# Fitting a minibinder to a PadR-family regulator

The target is a transcription regulator from Hyphomonadaceae that contains a PadR N-terminal domain. Its binding site spans a face of helices and loops and a neighbouring two-stranded hairpin.

Target sequence: MRHGRGQGKGHGRGRGRRRPLDHGDLRLLILKLISEEPRHGYDLIREIEARTGGAYVPSPGVIYPALEALLDLGWVNAEAEGSRRSFSLTPEGEAELEAEHEAMERIETRLANLLESDRPEDPQDVRGAMWRLRHAVIEAVRSQPDDPNVRKAVADILADAQERIARLGDE

Starting 82-residue minibinder: MASEEEVEWYKDMAFAEILYALGETASEETIEKVDKILDKYAEEGVRRMEEEGVSVFSVALEVLRRDPDGIEIYFNLILKYL

Here is the predicted structure of the unmutated complex.
Amino acid sequence: MRHGRGQGKGHGRGRGRRRPLDHGDLRLLILKLISEEPRHGYDLIREIEARTGGAYVPSPGVIYPALEALLDLGWVNAEAEGSRRSFSLTPEGEAELEAEHEAMERIETRLANLLESDRPEDPQDVRGAMWRLRHAVIEAVRSQPDDPNVRKAVADILADAQERIARLGDE
Amino acid sequence: MASEEEVEWYKDMAFAEILYALGETASEETIEKVDKILDKYAEEGVRRMEEEGVSVFSVALEVLRRDPDGIEIYFNLILKYL
């Protein structure tokens, strides 16, 4: 397997094989997503796609067995919401997510790496662009956590972006 | 016959399989149509899977083909994936 070392971003796109999350990591990611809000099974697929910029789009055959395992463990509940079921976190699932905080941080790092290395350049991919922006903000702040100038610069950039986007609705 | 739980799992998975195959281009109107059609034929879908030994996706496609609101979605999927 070639090890893609190089300069800049995007140098690994479309190269080599994608490696999905292992079963344990996928279960934790699903728990995290459900902890943010109750979700349908398909919503999990769409959210993972968005957070990886399209680099990882798990199939229903991967997601639903993971959901079944989480149900069997008692970490999530399924409730009817219209014609489909919504999955929500149980107290036991919340405790598991808290206990695995370090593992969850590694998963978030892996998602961010997928965003950077395998993302297609689609100019209309707003969801992917949002996740790339989020990652860039986190990286800038984490790399210089005690520098208030970095936080202010990031905040100013975000405020400007927000204002410019709001003006698109004017015409 | 099929239990309520088997029907609910079938509906969730069939919905996800169709939407996964449609990809990012599915409109909210299309999503709602798929949801309603799969719900309408859910028990038959489970029964056919059990009797014919076919995949959830295959059954869901056939259900779309038979429903007047689903036929265009069916052809779009077939033309896309042959």

The binder's first helix lies across the site, reaching from target S83, R84 and R85 on the hairpin to target Y42, P60 and Y64 on the helical face. All structures and binding effects described here come from prediction, not measurement.

Each trial applies swaps to the template, the best design so far, which changes only when a variant beats it. Residues belong to the binder unless marked as the target's.

## From the hairpin to the helical face

Does D12K+A42G do anything to binding at all? Yes, it greatly weakens predicted binding. D12 forms a salt bridge with target R85 and hydrogen bonds with that residue's backbone and with target Y64, while A42 has no lasting contact. The variant cannot be placed reliably. Putting a positive lysine beside an arginine is a plausible cause, but glycine could also destabilize helix 2.

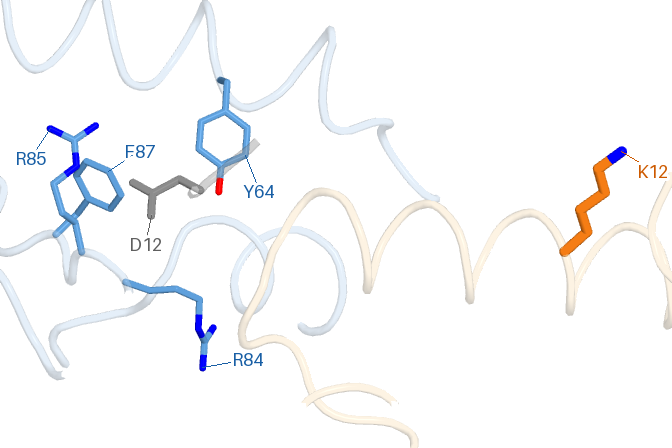
D12K near target Y64, R84, R85 and F87, overlaid on the template's pose, with the old side chain gray, the new one orange and target residues blue. Dashes in these pictures mark polar contacts in a single prediction; a bond that most other predictions lack is treated as absent in the text.

Would M13R be preferred over the template for engaging the target? Yes, it is predicted to bind far better and becomes the template. Methionine rests against target Y64, whereas arginine reaches both target Y64 and P60. Its long side chain probably covers this patch better, and no salt bridge appears for it. Nearby, D12 gains a hydrogen bond to target Y64, while W9 stops packing against target Y64 and E68.

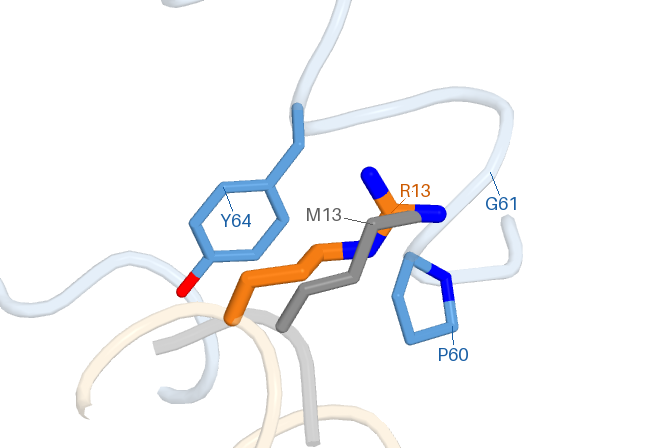
M13R beside target P60, G61 and Y64.

Before E24D goes on the order sheet, does it hurt binding? No, the prediction is essentially neutral. This loop glutamate only grazes target Y42, and the shorter aspartate only grazes target R46. Keeping the charge at such a marginal contact seems to matter little, even though F15 slips off target Y42.

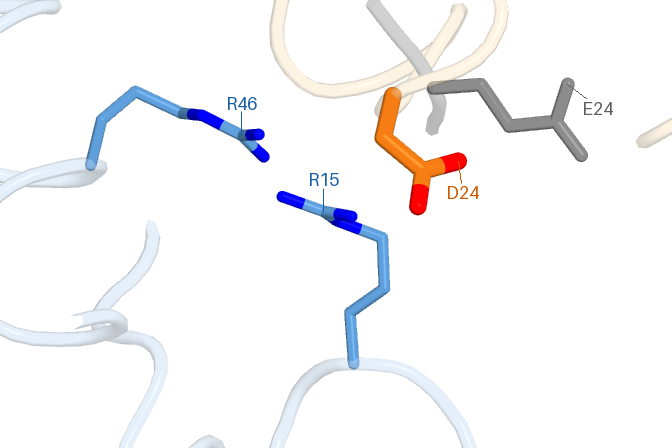
E24D with target R15 and R46.

Does D12W+A16Y improve binding, or is it a liability? It is a large predicted liability. Tryptophan removes the acid that pairs with target R85, and tyrosine adds a ring where little A16 sits against target P60 and Y64. No dependable bound arrangement emerges. Lost charge pairing, crowding or both could be responsible.

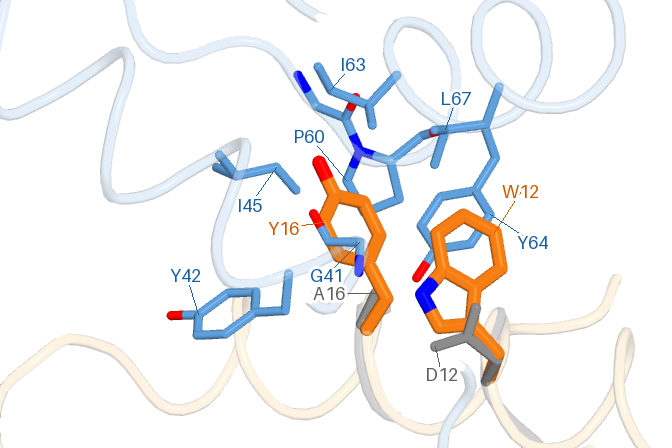
D12W+A16Y overlaid on the template's pose, among target residues including Y42, P60 and Y64.

Does L19M strengthen the binder's hold? No, computed binding stays roughly where it was. Both side chains lean from helix 1 onto target Y42, so either hydrophobic residue appears adequate. Position 19 gains a hydrogen bond from its backbone to that tyrosine, while the backbone of D35 loses one to target S83.

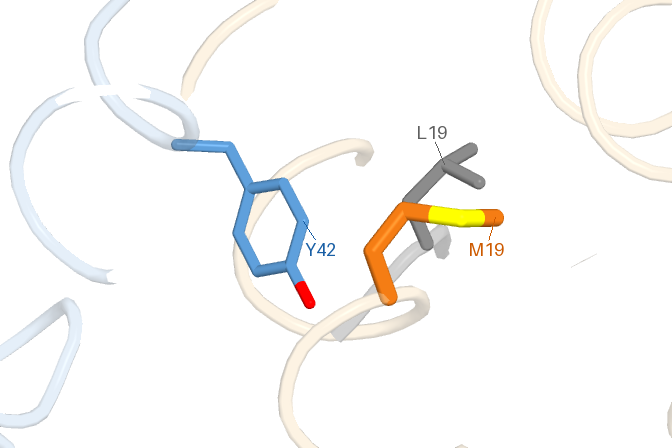
L19M beside target Y42.

Relative to the template, is E8L+L77I a tighter or a looser binder? Tighter, by prediction, and both swaps carry forward. Early in helix 1, E8 packs only against target A80, whereas leucine also reaches target S83, R84 and R85. Farther along, Y20 gains packing and hydrogen bonds with target R15. Position 77, in helix 4, has no persistent contact either way. Better nonpolar coverage of the hairpin is a reasonable explanation, but the swaps are not tested apart.

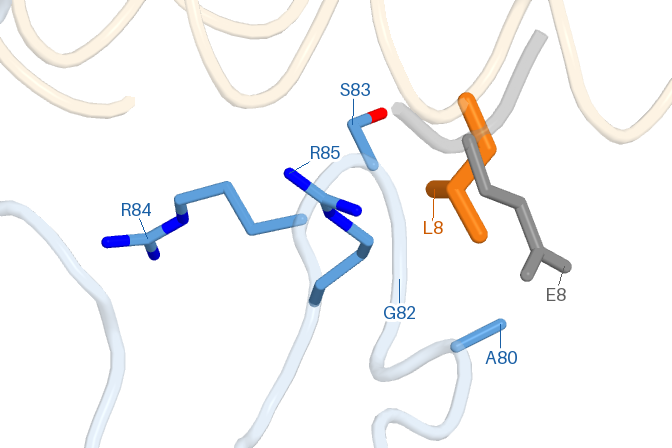
E8L with target A80, G82, S83, R84 and R85.

## Target P60 and the surrounding surface

Does E17F have any effect on binding? Yes, it weakens modelled binding. Both residues extend from helix 1 to target P60, but with phenylalanine the binder shifts, separating R13 from that proline and L8 from target R84. Although aromatic rings often pack well on proline, this one may fit only at its neighbours' expense.

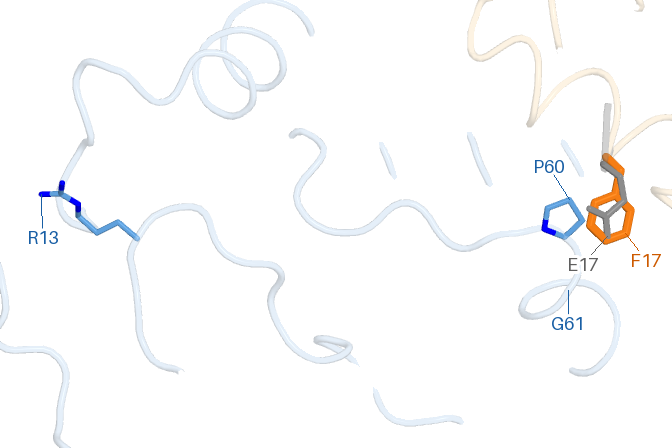
E17F near target R13, P60 and G61.

Would E17H+Y81M be preferred over the template? No, the template is predicted to bind better. Histidine keeps glutamate's contact with target P60, yet the binder moves again: R13 leaves the proline, and Y20 loses its hydrogen bonds to target R15. Position 81, in helix 4, makes no stable contact before or after. The resemblance to E17F casts suspicion on position 17 without clearing Y81M.

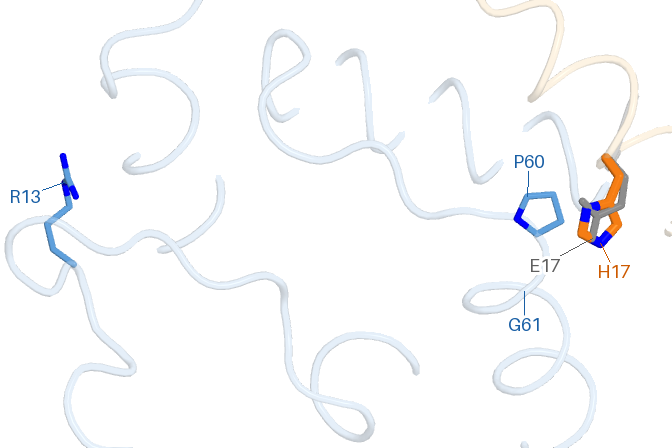
E17H near target R13, P60 and G61.

If W9A+F15Y were ordered, would binding suffer? No, it is expected to be essentially unchanged. In helix 1, alanine gives up W9's hydrogen bond to target E68 and merely brushes target R85. Tyrosine retains F15's packing against target Y42 and R84 and adds a hydrogen bond to the latter, while Y20 loses target R15. These changes may cancel, or each may be small.

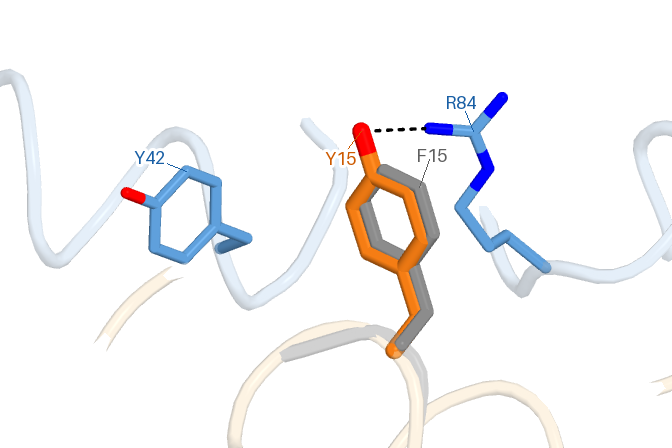
F15Y with target Y42 and R84.

Is L8F+E17S an improvement or a liability? It is a severe liability for predicted binding. Phenylalanine keeps leucine's hairpin contacts except target R84, and serine scarcely reaches target P60, where glutamate packed. The binder shifts, and R13 again loses that proline despite fresh packing by W9. This echoes the other swaps at position 17, though extra bulk at position 8 may contribute.

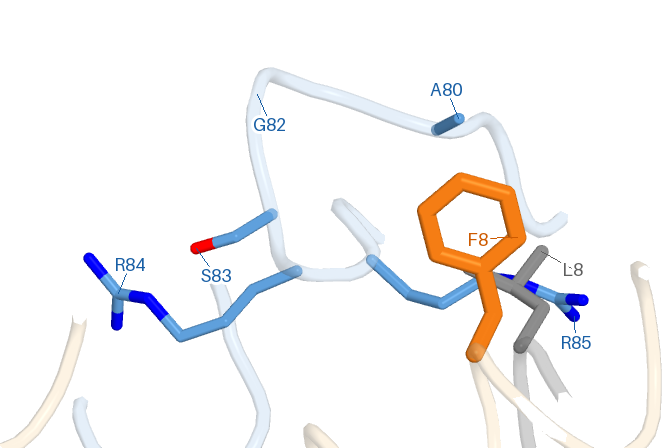
L8F with target A80, G82, S83, R84 and R85.

Does Y20N strengthen the hold on the target? No, predicted binding gets weaker. Near the end of helix 1, Y20 nestles among target G14, R15, I45, P58, S59 and P60, hydrogen bonding to the backbones of target R15 and V57. Asparagine retains only target P60, and the binder repositions. A small amide probably cannot fill the space that suits tyrosine's ring and hydroxyl.

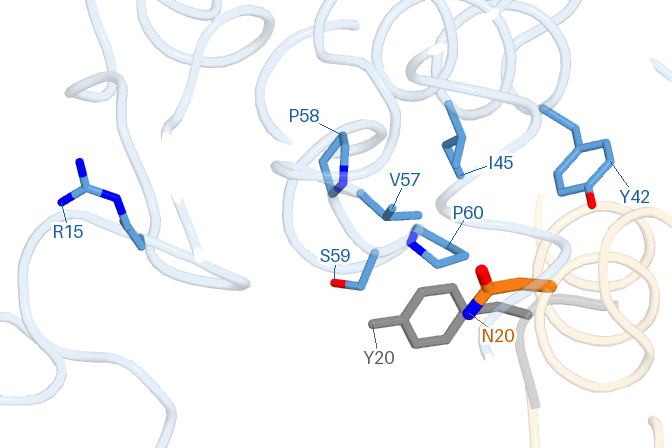
Y20N among target residues including R15, I45, V57 and P60.

## The surface around target Y42 and the interface's outskirts

Is F15Y alone tighter or looser than the template? Neither, as predicted affinity is about the same. Either ring lies against target Y42 and R84, and tyrosine adds a hydrogen bond to the arginine. That bond may simply replace bonds to water. The result also suggests that W9A cost little in the earlier pair.

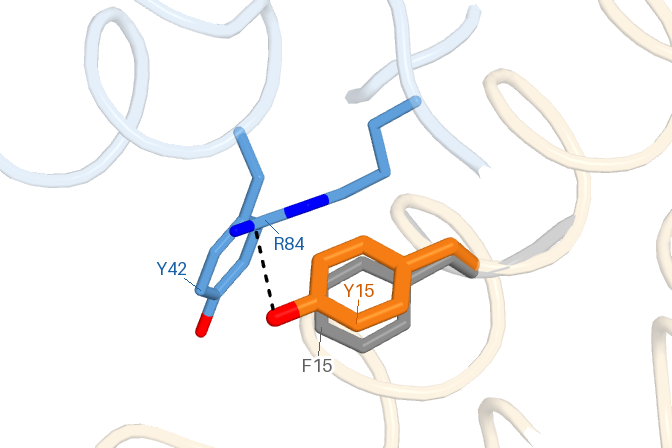
F15Y beside target Y42 and R84, with the old binder overlaid on the new pose.

Does M49R do anything to binding? Not really, its computed effect is neutral. Neither residue at this helix 2 position consistently touches the target, which probably explains the indifference. Y20 loses a hydrogen bond to the backbone of target R15 at no evident cost.

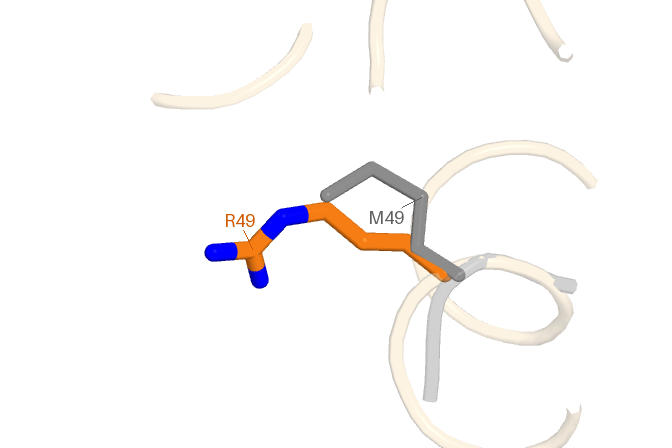
M49R, with no target residue close enough to draw.

Would W9A+A16G be preferred for engaging the target? Yes, it is predicted to bind better and becomes the template. W9's hydrogen bond to target E68 disappears, and glycine only skims target Y42, P60 and Y64, where A16 packed. The binder resettles: D12 gives up packing and a hydrogen bond with target Y64, while target S83 gains packing from F15 and hydrogen bonds with the backbones of D12 and D35. Less bulk may permit this closer fit to the hairpin's turn. The apparent neutrality of W9A hints at a role for A16G, but glycine is not tested alone.

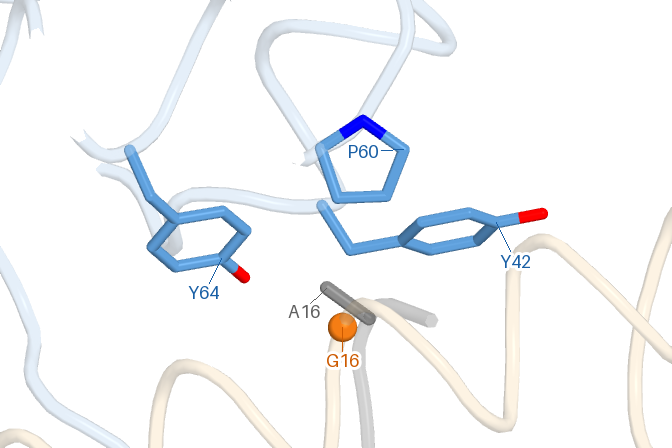
A16G facing target Y42, P60 and Y64.

Before K11R+E24P is ordered, does it hurt binding? Yes, predicted binding suffers. In helix 1, arginine touches target S83 just as lysine does. In the loop, proline packs against target R46, which glutamate hardly reaches. Meanwhile, target S83 loses packing from F15 and hydrogen bonds with D35. A bulkier residue at the hairpin or a stiffer loop could disturb that fit, and the trial cannot separate them.

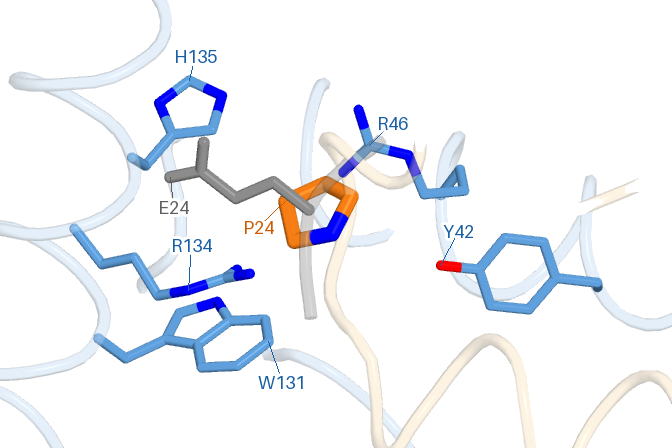
E24P with target Y42, R46, W131, R134 and H135, the old binder overlaid on the new pose.

## The whole interface

The best design carries E8L+W9A+M13R+A16G+L77I. It is predicted to bind far better than the start, with a confidently modelled interface.

Final sequence: MASEEEVLAYKDRAFGEILYALGETASEETIEKVDKILDKYAEEGVRRMEEEGVSVFSVALEVLRRDPDGIEIYFNIILKYL

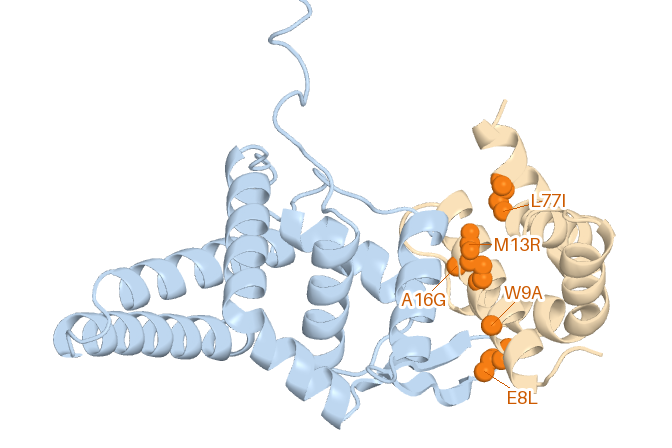
The final complex, with the target pale blue, the binder pale orange and side chains that differ from the start as orange spheres.

At the hairpin, the predictions favor leucine at position 8 against target A80 and R85, aspartate at 12 paired with target R85, and phenylalanine or tyrosine at 15 against target R84. K11, D35 and the backbone of D12 hold target S83. On the helical face, they favor arginine at 13 against target Y64, glutamate at 17 beside target P60, leucine or methionine at 19 against target Y42, and tyrosine at 20 across target I45, S59 and P60. Small residues at 9 and 16 are favored as a pair.

The predictions argue against replacing E17 or shrinking Y20. From paired swaps only, they also caution against losing D12, adding bulk at 8 or 16, and combining K11R with E24P. An added hydrogen bond is not enough by itself, so each swap is best judged by how the whole helix sits afterward.